How can a small protein grip a surface where charged and nonpolar side chains sit side by side? The site on this target, a MucBP domain-containing protein from an unclassified Streptococcus, mixes lysine, arginine and glutamate with hydrophobic residues across strands and loops. Each kind of group makes different demands on a partner that displaces its water.

Target sequence: IGEAYQGTKPAEIEKDGKTYVLSTTKPVRSNEGDAPETGKVKEGKQTIVYQYVLKEDPTPEVKKGEVVVTYVDTEGEQIKTSVKDVENGDVDSDYDTVVDNRPEIIKTEDGKTYKLVPAGEYKVGTVDEQGHLTTSDATTGKVEEGTKTVTYVYRELGKYIPYIPE

Starting minibinder, 83 residues: MYKEINKLVYKFGKKLGKKYGKAFENYMPEMYIDSIEGKISFIIDIKANKKQVKKIRKDFLKFFKKLSKKYGVKFELFIEVKQ

Predicted complex (target, then binder):
């Protein structure tokens, strides 16, 4: 009596074809309340009750992808910091860059103003009616593993500086 | 003629300020030359709700139609809604 004991607790158990893991958030229970996992043996019977929860299946790891939108001029030079339309999306989920990530006008910190180009051929490539570089990824679609890059093409507008009368 | 067009558009927006009130309190149109599309583009900042934006756009487009006949140029309007 008074000798130390150590309950046996398997890390996983199988029941009805399911795997359960030892709970880290539920208390260990015993005849003497929530006894620690170890302790000294006492006269009489001690029962340690471990609680198990369903092991999250190794759910088929949901593959992830991202969609990045880039903004370039007609020579392919970046004019605005790229944005992540989808940062860590489930593969096969929908994405749409047109609604929120295709500004018609971009004003840059250096005071320039850019506008989406009309459809046509530019040094950077062929651009469609949405201002989209056709060699880049589609403006809408399904997320895929890895990174999709959607590119919109702009040109600088010439600002007219108004006369200031004296 | 760009100087005249700039003045006329500025004055028009000030006139619209009487119609739309505080939506135009900080009206200062930005004028741009779009050489690729052959247009004169204006960007205006206003404090207007969605319904007012539609009415304001319609008023500007009627005015631009008159200017297009007078000066032989095409116009485009971009409205930015500010807080």
């Amino acid at each position: 009596i008074g000798e130390a004991y150590q309950g046996t607790k398997p890390a996983e158990i199988e029941k009805d074809g399911k795997t359960y893991v030892l709970s880290t958030t539920k208390p260990v229970r015993s005849n003497e309340g929530d006894a620690p996992e170890t302790g000294k043996v006492k006269e009489g019977k001690q029962t340690i009750v471990y609680q198990y929860v369903l092991k999250e299946d190794p759910t088929p790891e949901v593959k992830k992808g991202e969609v990045v939108v880039t903004y370039v001029d007609t020579e392919g030079e970046q004019i605005k910091t790229s944005v992540k339309d989808v940062e860590n999306g489930d593969v096969d989920s929908d994405y749409d860059t047109v609604v929120d990530n295709r500004p018609e006008i971009i004003k840059t910190e250096d005071g320039k103003t850019y506008k989406l180009v009309p459809a046509g051929e530019y040094k950077v490539g062929t651009v469609d009616e949405q201002g989209h570089l056709t060699t880049s990824d589609a403006t809408t679609g399904k997320v895929e593993e890895g990174t999709k890059t959607v590119t919109y093409v702009y040109r600088e507008l010439g600002k007219y500086i108004p006369y200031i009368p004296e | 003629m760009y100087k005249e067009i700039n003045k006329l558009v500025y004055k028009f927006g000030k006139k619209l300020g009487k119609k739309y009130g505080k939506a135009f309190e900080n009206y200062m149109p930005e004028m741009y030359i779009d050489s690729i599309e052959g247009k004169i583009s204006f960007i205006i900042d206003i404090k207007a709700n969605k319904k007012q934006v539609k009415k304001i756009r319609k008023d500007f487009l009627k005015f631009f139609k008159k200017l297009s006949k007078k000066y032989g140029v095409k116009f485009e309007l971009f409205i930015e809604v500010k807080q």

All structures and binding outcomes here are computed predictions, and none comes from an assay. Each substitution is made on the template, meaning the best design so far. Residues discussed with numbers above 100 belong to the target, and the rest to the binder.

## Trial 1: R57->K

Problem: What happens when R57->K exchanges one positive side chain for another in the binder's second helix?

Solution: Computed binding holds about level, and the template stays. Neither residue keeps steady contact with the target. Binder K3 loses its backbone hydrogen bond to target Y160 at no evident cost.

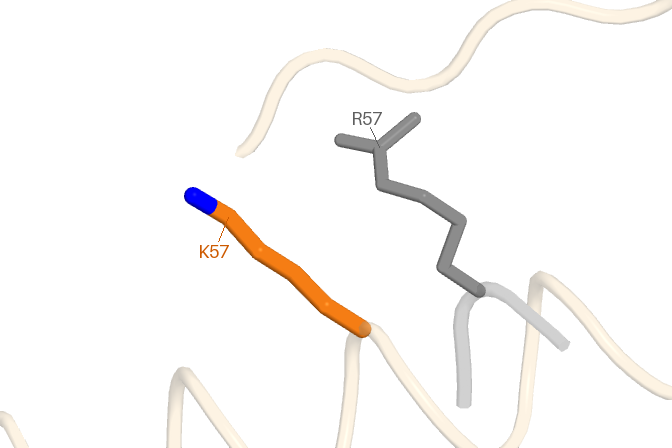
R57->K is shown with the old side chain gray and the new one orange; target residues, blue in close-ups, are too distant to appear. In every panel, a dashed line is a polar contact in that particular model; the text follows the consensus of the predictions, so the two can differ.

## Trial 2: I43->D

Problem: How does I43->D, placing a short acid in the second strand, affect the design?

Solution: Computed binding goes down, so I43 stays. Isoleucine rests against target I105 and K107. Aspartate forms a salt bridge with K107 but leaves I105, while binder E30 gains a bridge to K159. The charge pairs apparently cannot repay the lost nonpolar contact.

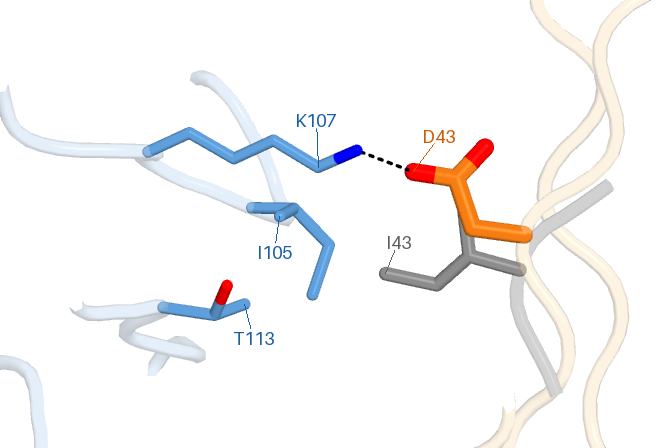
I43->D with target I105, K107 and T113.

## Trial 3: M31->W

Problem: What follows from M31->W in the first strand?

Solution: Computed binding goes down sharply, and methionine is retained. M31 pairs its backbone with target Y160 and lies against that residue. With tryptophan, the complex cannot be modelled reliably, so a poor fit for the large ring is only an inference.

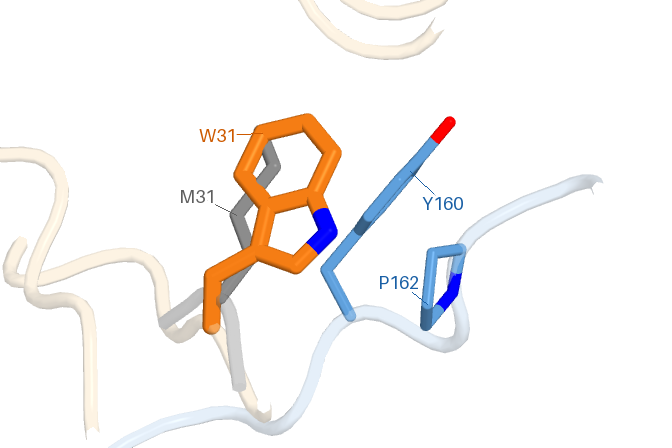
M31->W with target Y160 and P162.

## Trial 4: F78->K

Problem: F78->K trades a ring for a positive charge in the third strand. How does it fare?

Solution: The variant is far inferior by the score and is dropped. F78 nestles against target E104, I105 and K115, whereas the lysine variant has no dependable placement. Losing the nonpolar ring and adding charge near K115 could both contribute.

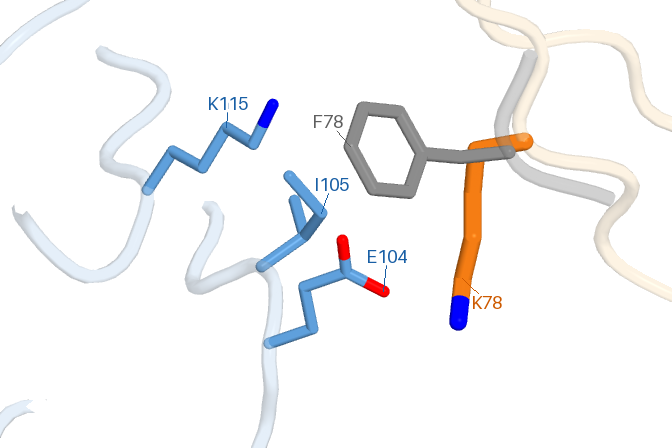
F78->K with target E104, I105 and K115.

## Trial 5: I43->E

Problem: What does a longer acid do in the second strand, with I43->E?

Solution: Computed binding goes down, and I43 remains. Like aspartate, glutamate replaces packing against target I105 and K107 with a salt bridge to K107. Since neither length helps, this spot seems to favor hydrophobic surface over a matching charge.

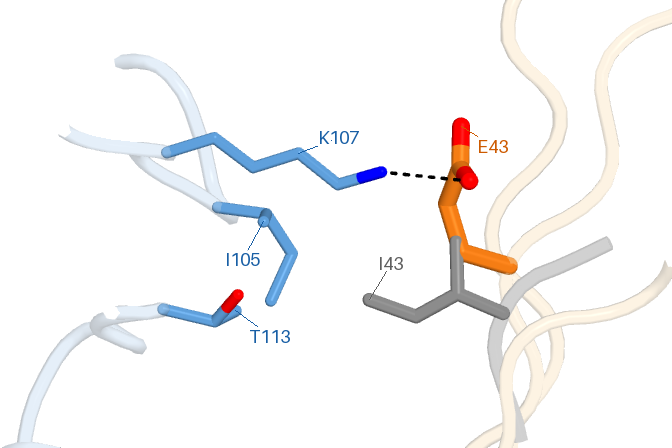
I43->E with target I105, K107 and T113.

## Trial 6: E37->Y

Problem: How does the design respond to E37->Y in the loop after the first strand?

Solution: It is inferior by the score, so E37 is kept. Glutamate touches target P118 and forms salt bridges with K115 and R155. Tyrosine lies against P118 and R155 and hydrogen bonds to Y122, but is uncharged. The lost attraction to this positive patch probably outweighs the new bond.

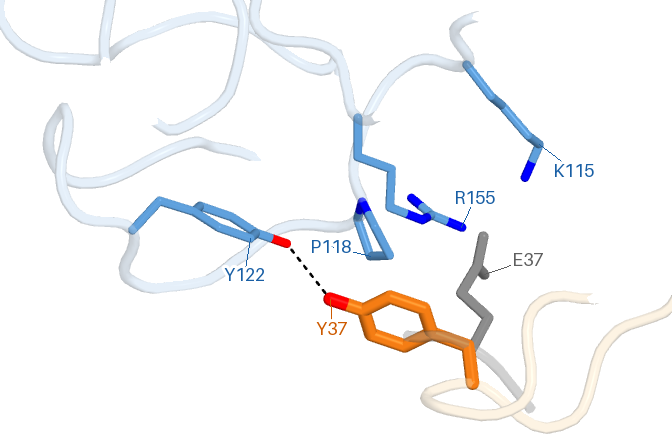
E37->Y with target K115, P118, Y122 and R155.

## Trial 7: F78->W

Problem: What is the effect of enlarging the third strand's ring through F78->W?

Solution: Computed binding goes down, leaving the template unchanged. Tryptophan keeps phenylalanine's contacts with target E104 and I105 but loses K115. A new salt bridge from binder E80 to target K107 does not rescue it. Ring shape appears to matter here.

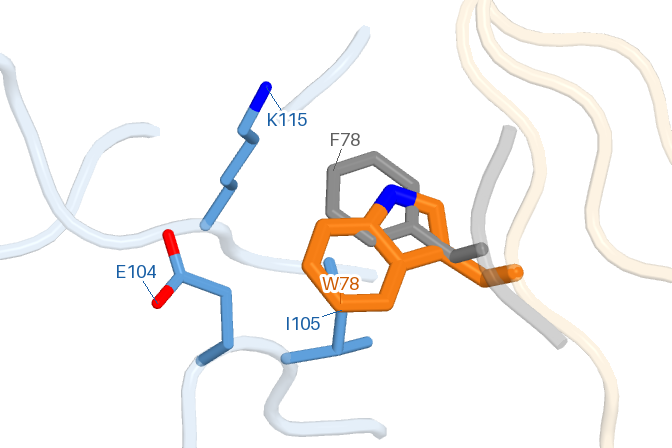
F78->W with target E104, I105 and K115.

## Trial 8: Y32->E

Problem: Y32->E adds a negative charge to the first strand. What results?

Solution: The variant is inferior by the score and is set aside. Tyrosine hydrogen bonds to target T113 and lies against T113, L157 and K159. Glutamate preserves these contacts and adds a salt bridge to K159 and a hydrogen bond to its backbone. The local contacts do not explain the decline, though removing water from a carboxylate may be costly.

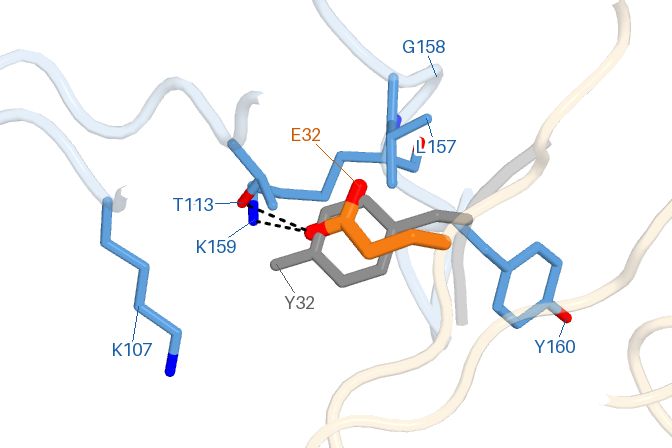
Y32->E with target residues including T113, L157 and K159.

## Trial 9: Y32->V

Problem: How does a small, branched hydrophobe fare at the same position, with Y32->V?

Solution: Computed binding goes down, so tyrosine stays. Valine still touches target T113, L157 and K159 but cannot make the hydrogen bond to T113. Glutamate keeps that bond and also does worse, which points toward the missing ring as a shared cause.

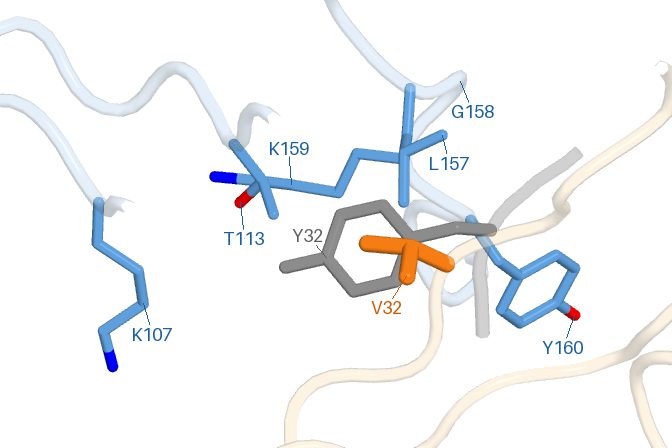
Y32->V with target residues including T113, L157 and K159.

## Trial 10: Y32->K

Problem: What happens when Y32->K puts a positive charge there?

Solution: The result is inferior by the score and is not carried forward. Lysine retains contact with target T113 and L157 but loses K159 and the T113 hydrogen bond. Binder M31 also loses its backbone pairing with Y160. Repulsion from K159 may compound the loss of the ring.

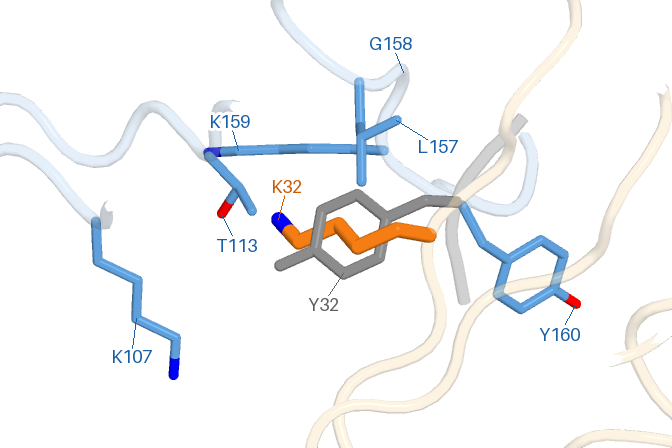
Y32->K with target residues including T113, L157, K159 and Y160.

## Trial 11: F78->N

Problem: What does F78->N, a small polar replacement in the third strand, do?

Solution: Computed binding goes down, and F78 remains. Of phenylalanine's partners, target E104, I105 and K115, asparagine reaches only I105. Binder D34 and E37 also lose their salt bridges to K115, suggesting that the phenyl ring helps position that lysine.

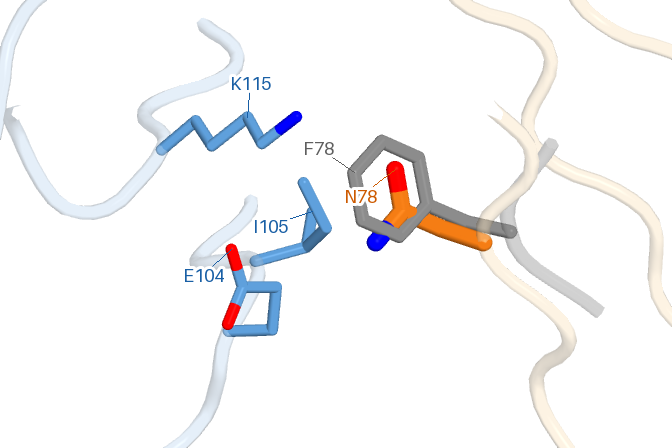
F78->N with target E104, I105 and K115.

## Trial 12: I36->W

Problem: How does the design respond to I36->W in the loop after the first strand?

Solution: Computed binding goes up, and this variant becomes the template. Isoleucine touches target P118 and R155, while tryptophan touches only R155, and binder D34 and E37 lose their salt bridges to that arginine. An indole can interact favorably with arginine, but the contacts alone do not explain the gain.

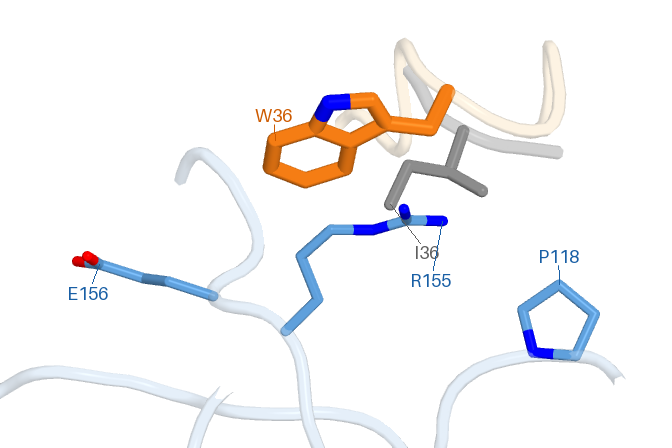
I36->W with target P118, R155 and E156.

## Trial 13: M31->Y

Problem: What follows from M31->Y in the new template's first strand?

Solution: The variant is far inferior by the score, so M31 stays. Backbone pairing and packing at this position move from target Y160 to I161. In the binder's first helix, Y2 and N6 leave Y160, while Y10 meets Y163 and P165. Together with the tryptophan result, this suggests that bulky aromatics fit poorly at position 31.

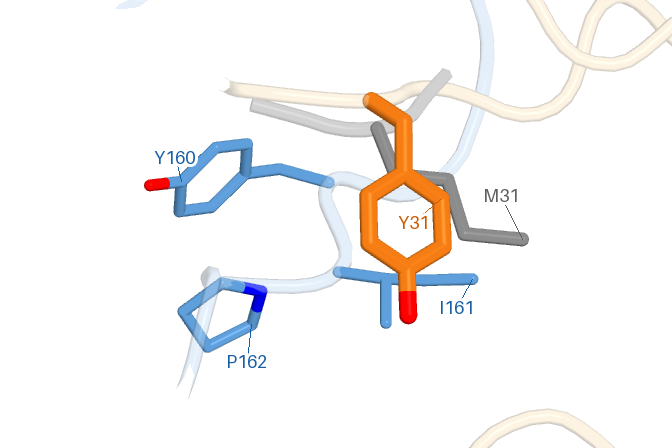
M31->Y with target Y160, I161 and P162.

## Trial 14: D34->M

Problem: D34->M removes a charge from the first strand. How does it fare?

Solution: Computed binding is essentially unchanged, and the template keeps D34. Aspartate forms a salt bridge with target K115 and touches L157, whereas methionine lies against both. The binder shifts, with N6 hydrogen bonding to the backbone of I161 and P162 and E30 losing its bridge to K107. Gains and losses may cancel.

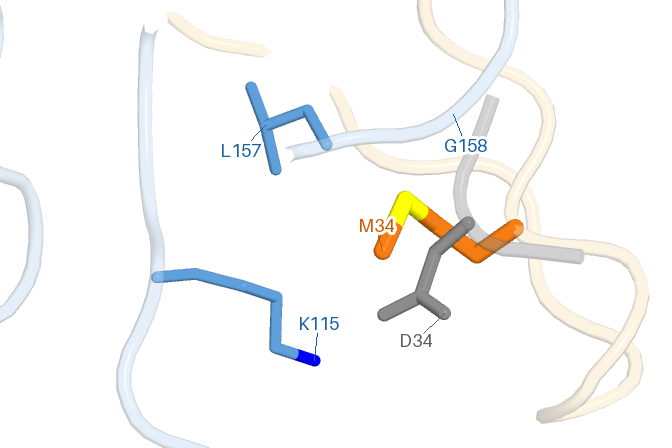
D34->M with target K115, L157 and G158.

## Trial 15: I33->L

Problem: What is the effect of moving a side-chain branch in the first strand through I33->L?

Solution: The variant is superior by the score and becomes the template. Isoleucine pairs its backbone with target G158. Leucine keeps that pairing, adds pairing with K159 and rests against I161. Binder N6 bonds to the I161 backbone, and N6 and Y10 meet Y163, while Y2 and N6 leave Y160 and M31 loses its backbone bond there. Leucine's shape plausibly lets the target loop settle more favorably along the strand and helix.

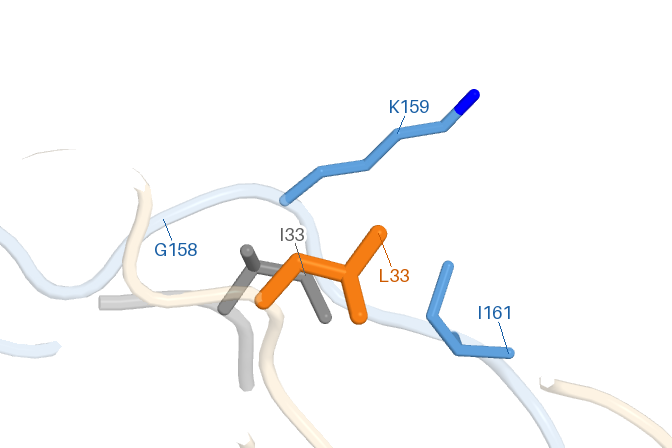
I33->L with target G158, K159 and I161.

## Trial 16: D45->E

Problem: What happens when D45->E lengthens an acid in the second strand?

Solution: The designs are about equal by the score, so the template stands. Neither acid steadily engages the target, which probably leaves the added length with little to affect.

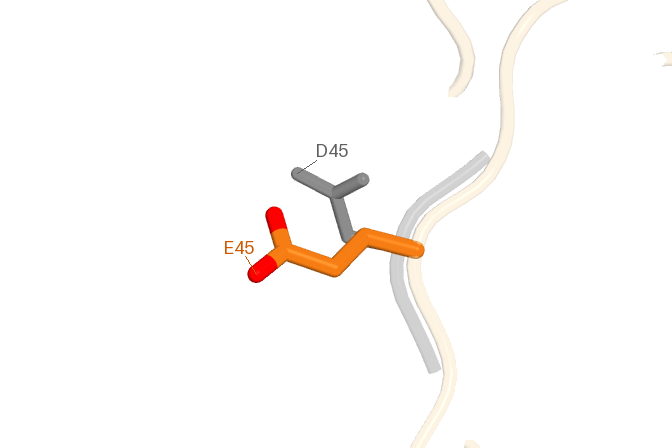
D45->E, with no target residue near enough to be drawn.

## Trial 17: W36->E

Problem: W36->E trades the loop's large ring for an acid. What results?

Solution: Computed binding goes up, and E36 enters the template. Glutamate lies against target R155 as tryptophan does, and adds a salt bridge to it. Binder D34 regains its own bridge to R155, while Y32 picks up K159 and S41 meets L157. Complementing the arginine's charge seems to serve better than covering it with a ring.

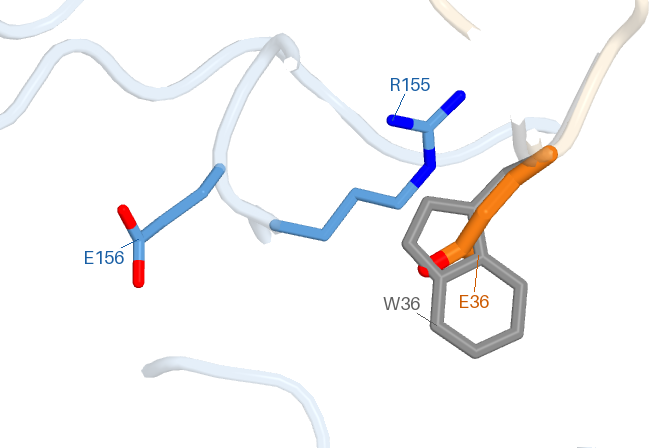
W36->E with target R155 and E156.

## Trial 18: Y32->F

Problem: What does removing a hydroxyl from the first strand through Y32->F do?

Solution: Computed binding stays about the same, and Y32 is retained. Phenylalanine loses the hydrogen bond to target T113 but preserves contact with T113, L157, K159 and Y160. Given the earlier declines with glutamate, valine and lysine, the ring appears to matter more than the hydroxyl.

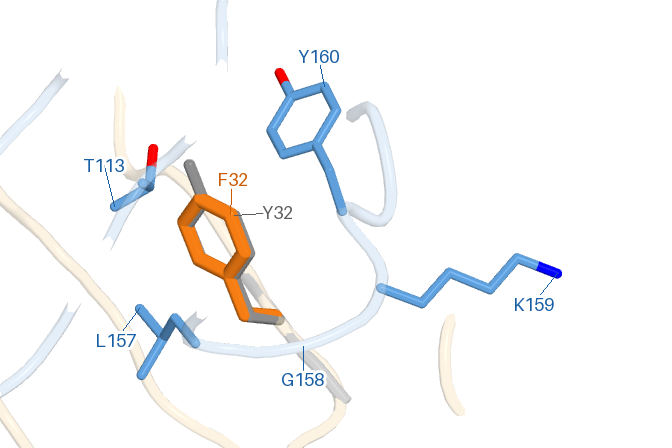
Y32->F with target residues including T113, L157, K159 and Y160.

## What the predictions favor

The best design is the template from trial 17, far superior to the start by the score. It carries I33->L and I36->E, the latter reached by way of tryptophan.

Final sequence: MYKEINKLVYKFGKKLGKKYGKAFENYMPEMYLDSEEGKISFIIDIKANKKQVKKIRKDFLKFFKKLSKKYGVKFELFIEVKQ

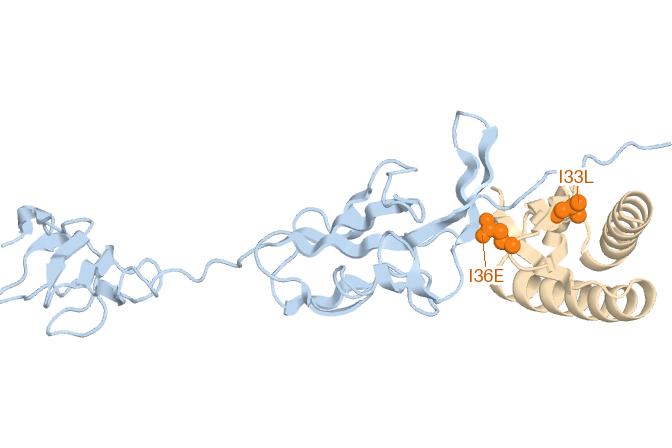
The whole final complex, with the target pale blue, the binder pale orange and side chains that differ from the start as orange spheres.

The predictions favor a first strand that pairs with the target's backbone, finally through binder M31 with I161 and L33 with K159. They prefer flexible methionine at 31, a tyrosine or phenylalanine ring at 32, and leucine over isoleucine at 33. The first helix extends the modelled interface, with N6 and Y10 against target Y163 and K7 paired with E166, though no trial tests these positions.

Around target I105, the predictions favor well-fitted hydrophobes: isoleucine at binder position 43 and phenylalanine at 78. Around target K115 and R155, they favor glutamates at loop positions 36 and 37, while position 34 tolerates methionine in the template tested.

The choices to avoid, by these predictions, are bulky aromatics at 31, loss of the ring at 32, tyrosine in place of the acid at 37, acids at 43, and a charged, small polar or oversized residue at 78. Charge pairing is expected to help in the loop facing R155, but not where it displaces nonpolar contact with I105.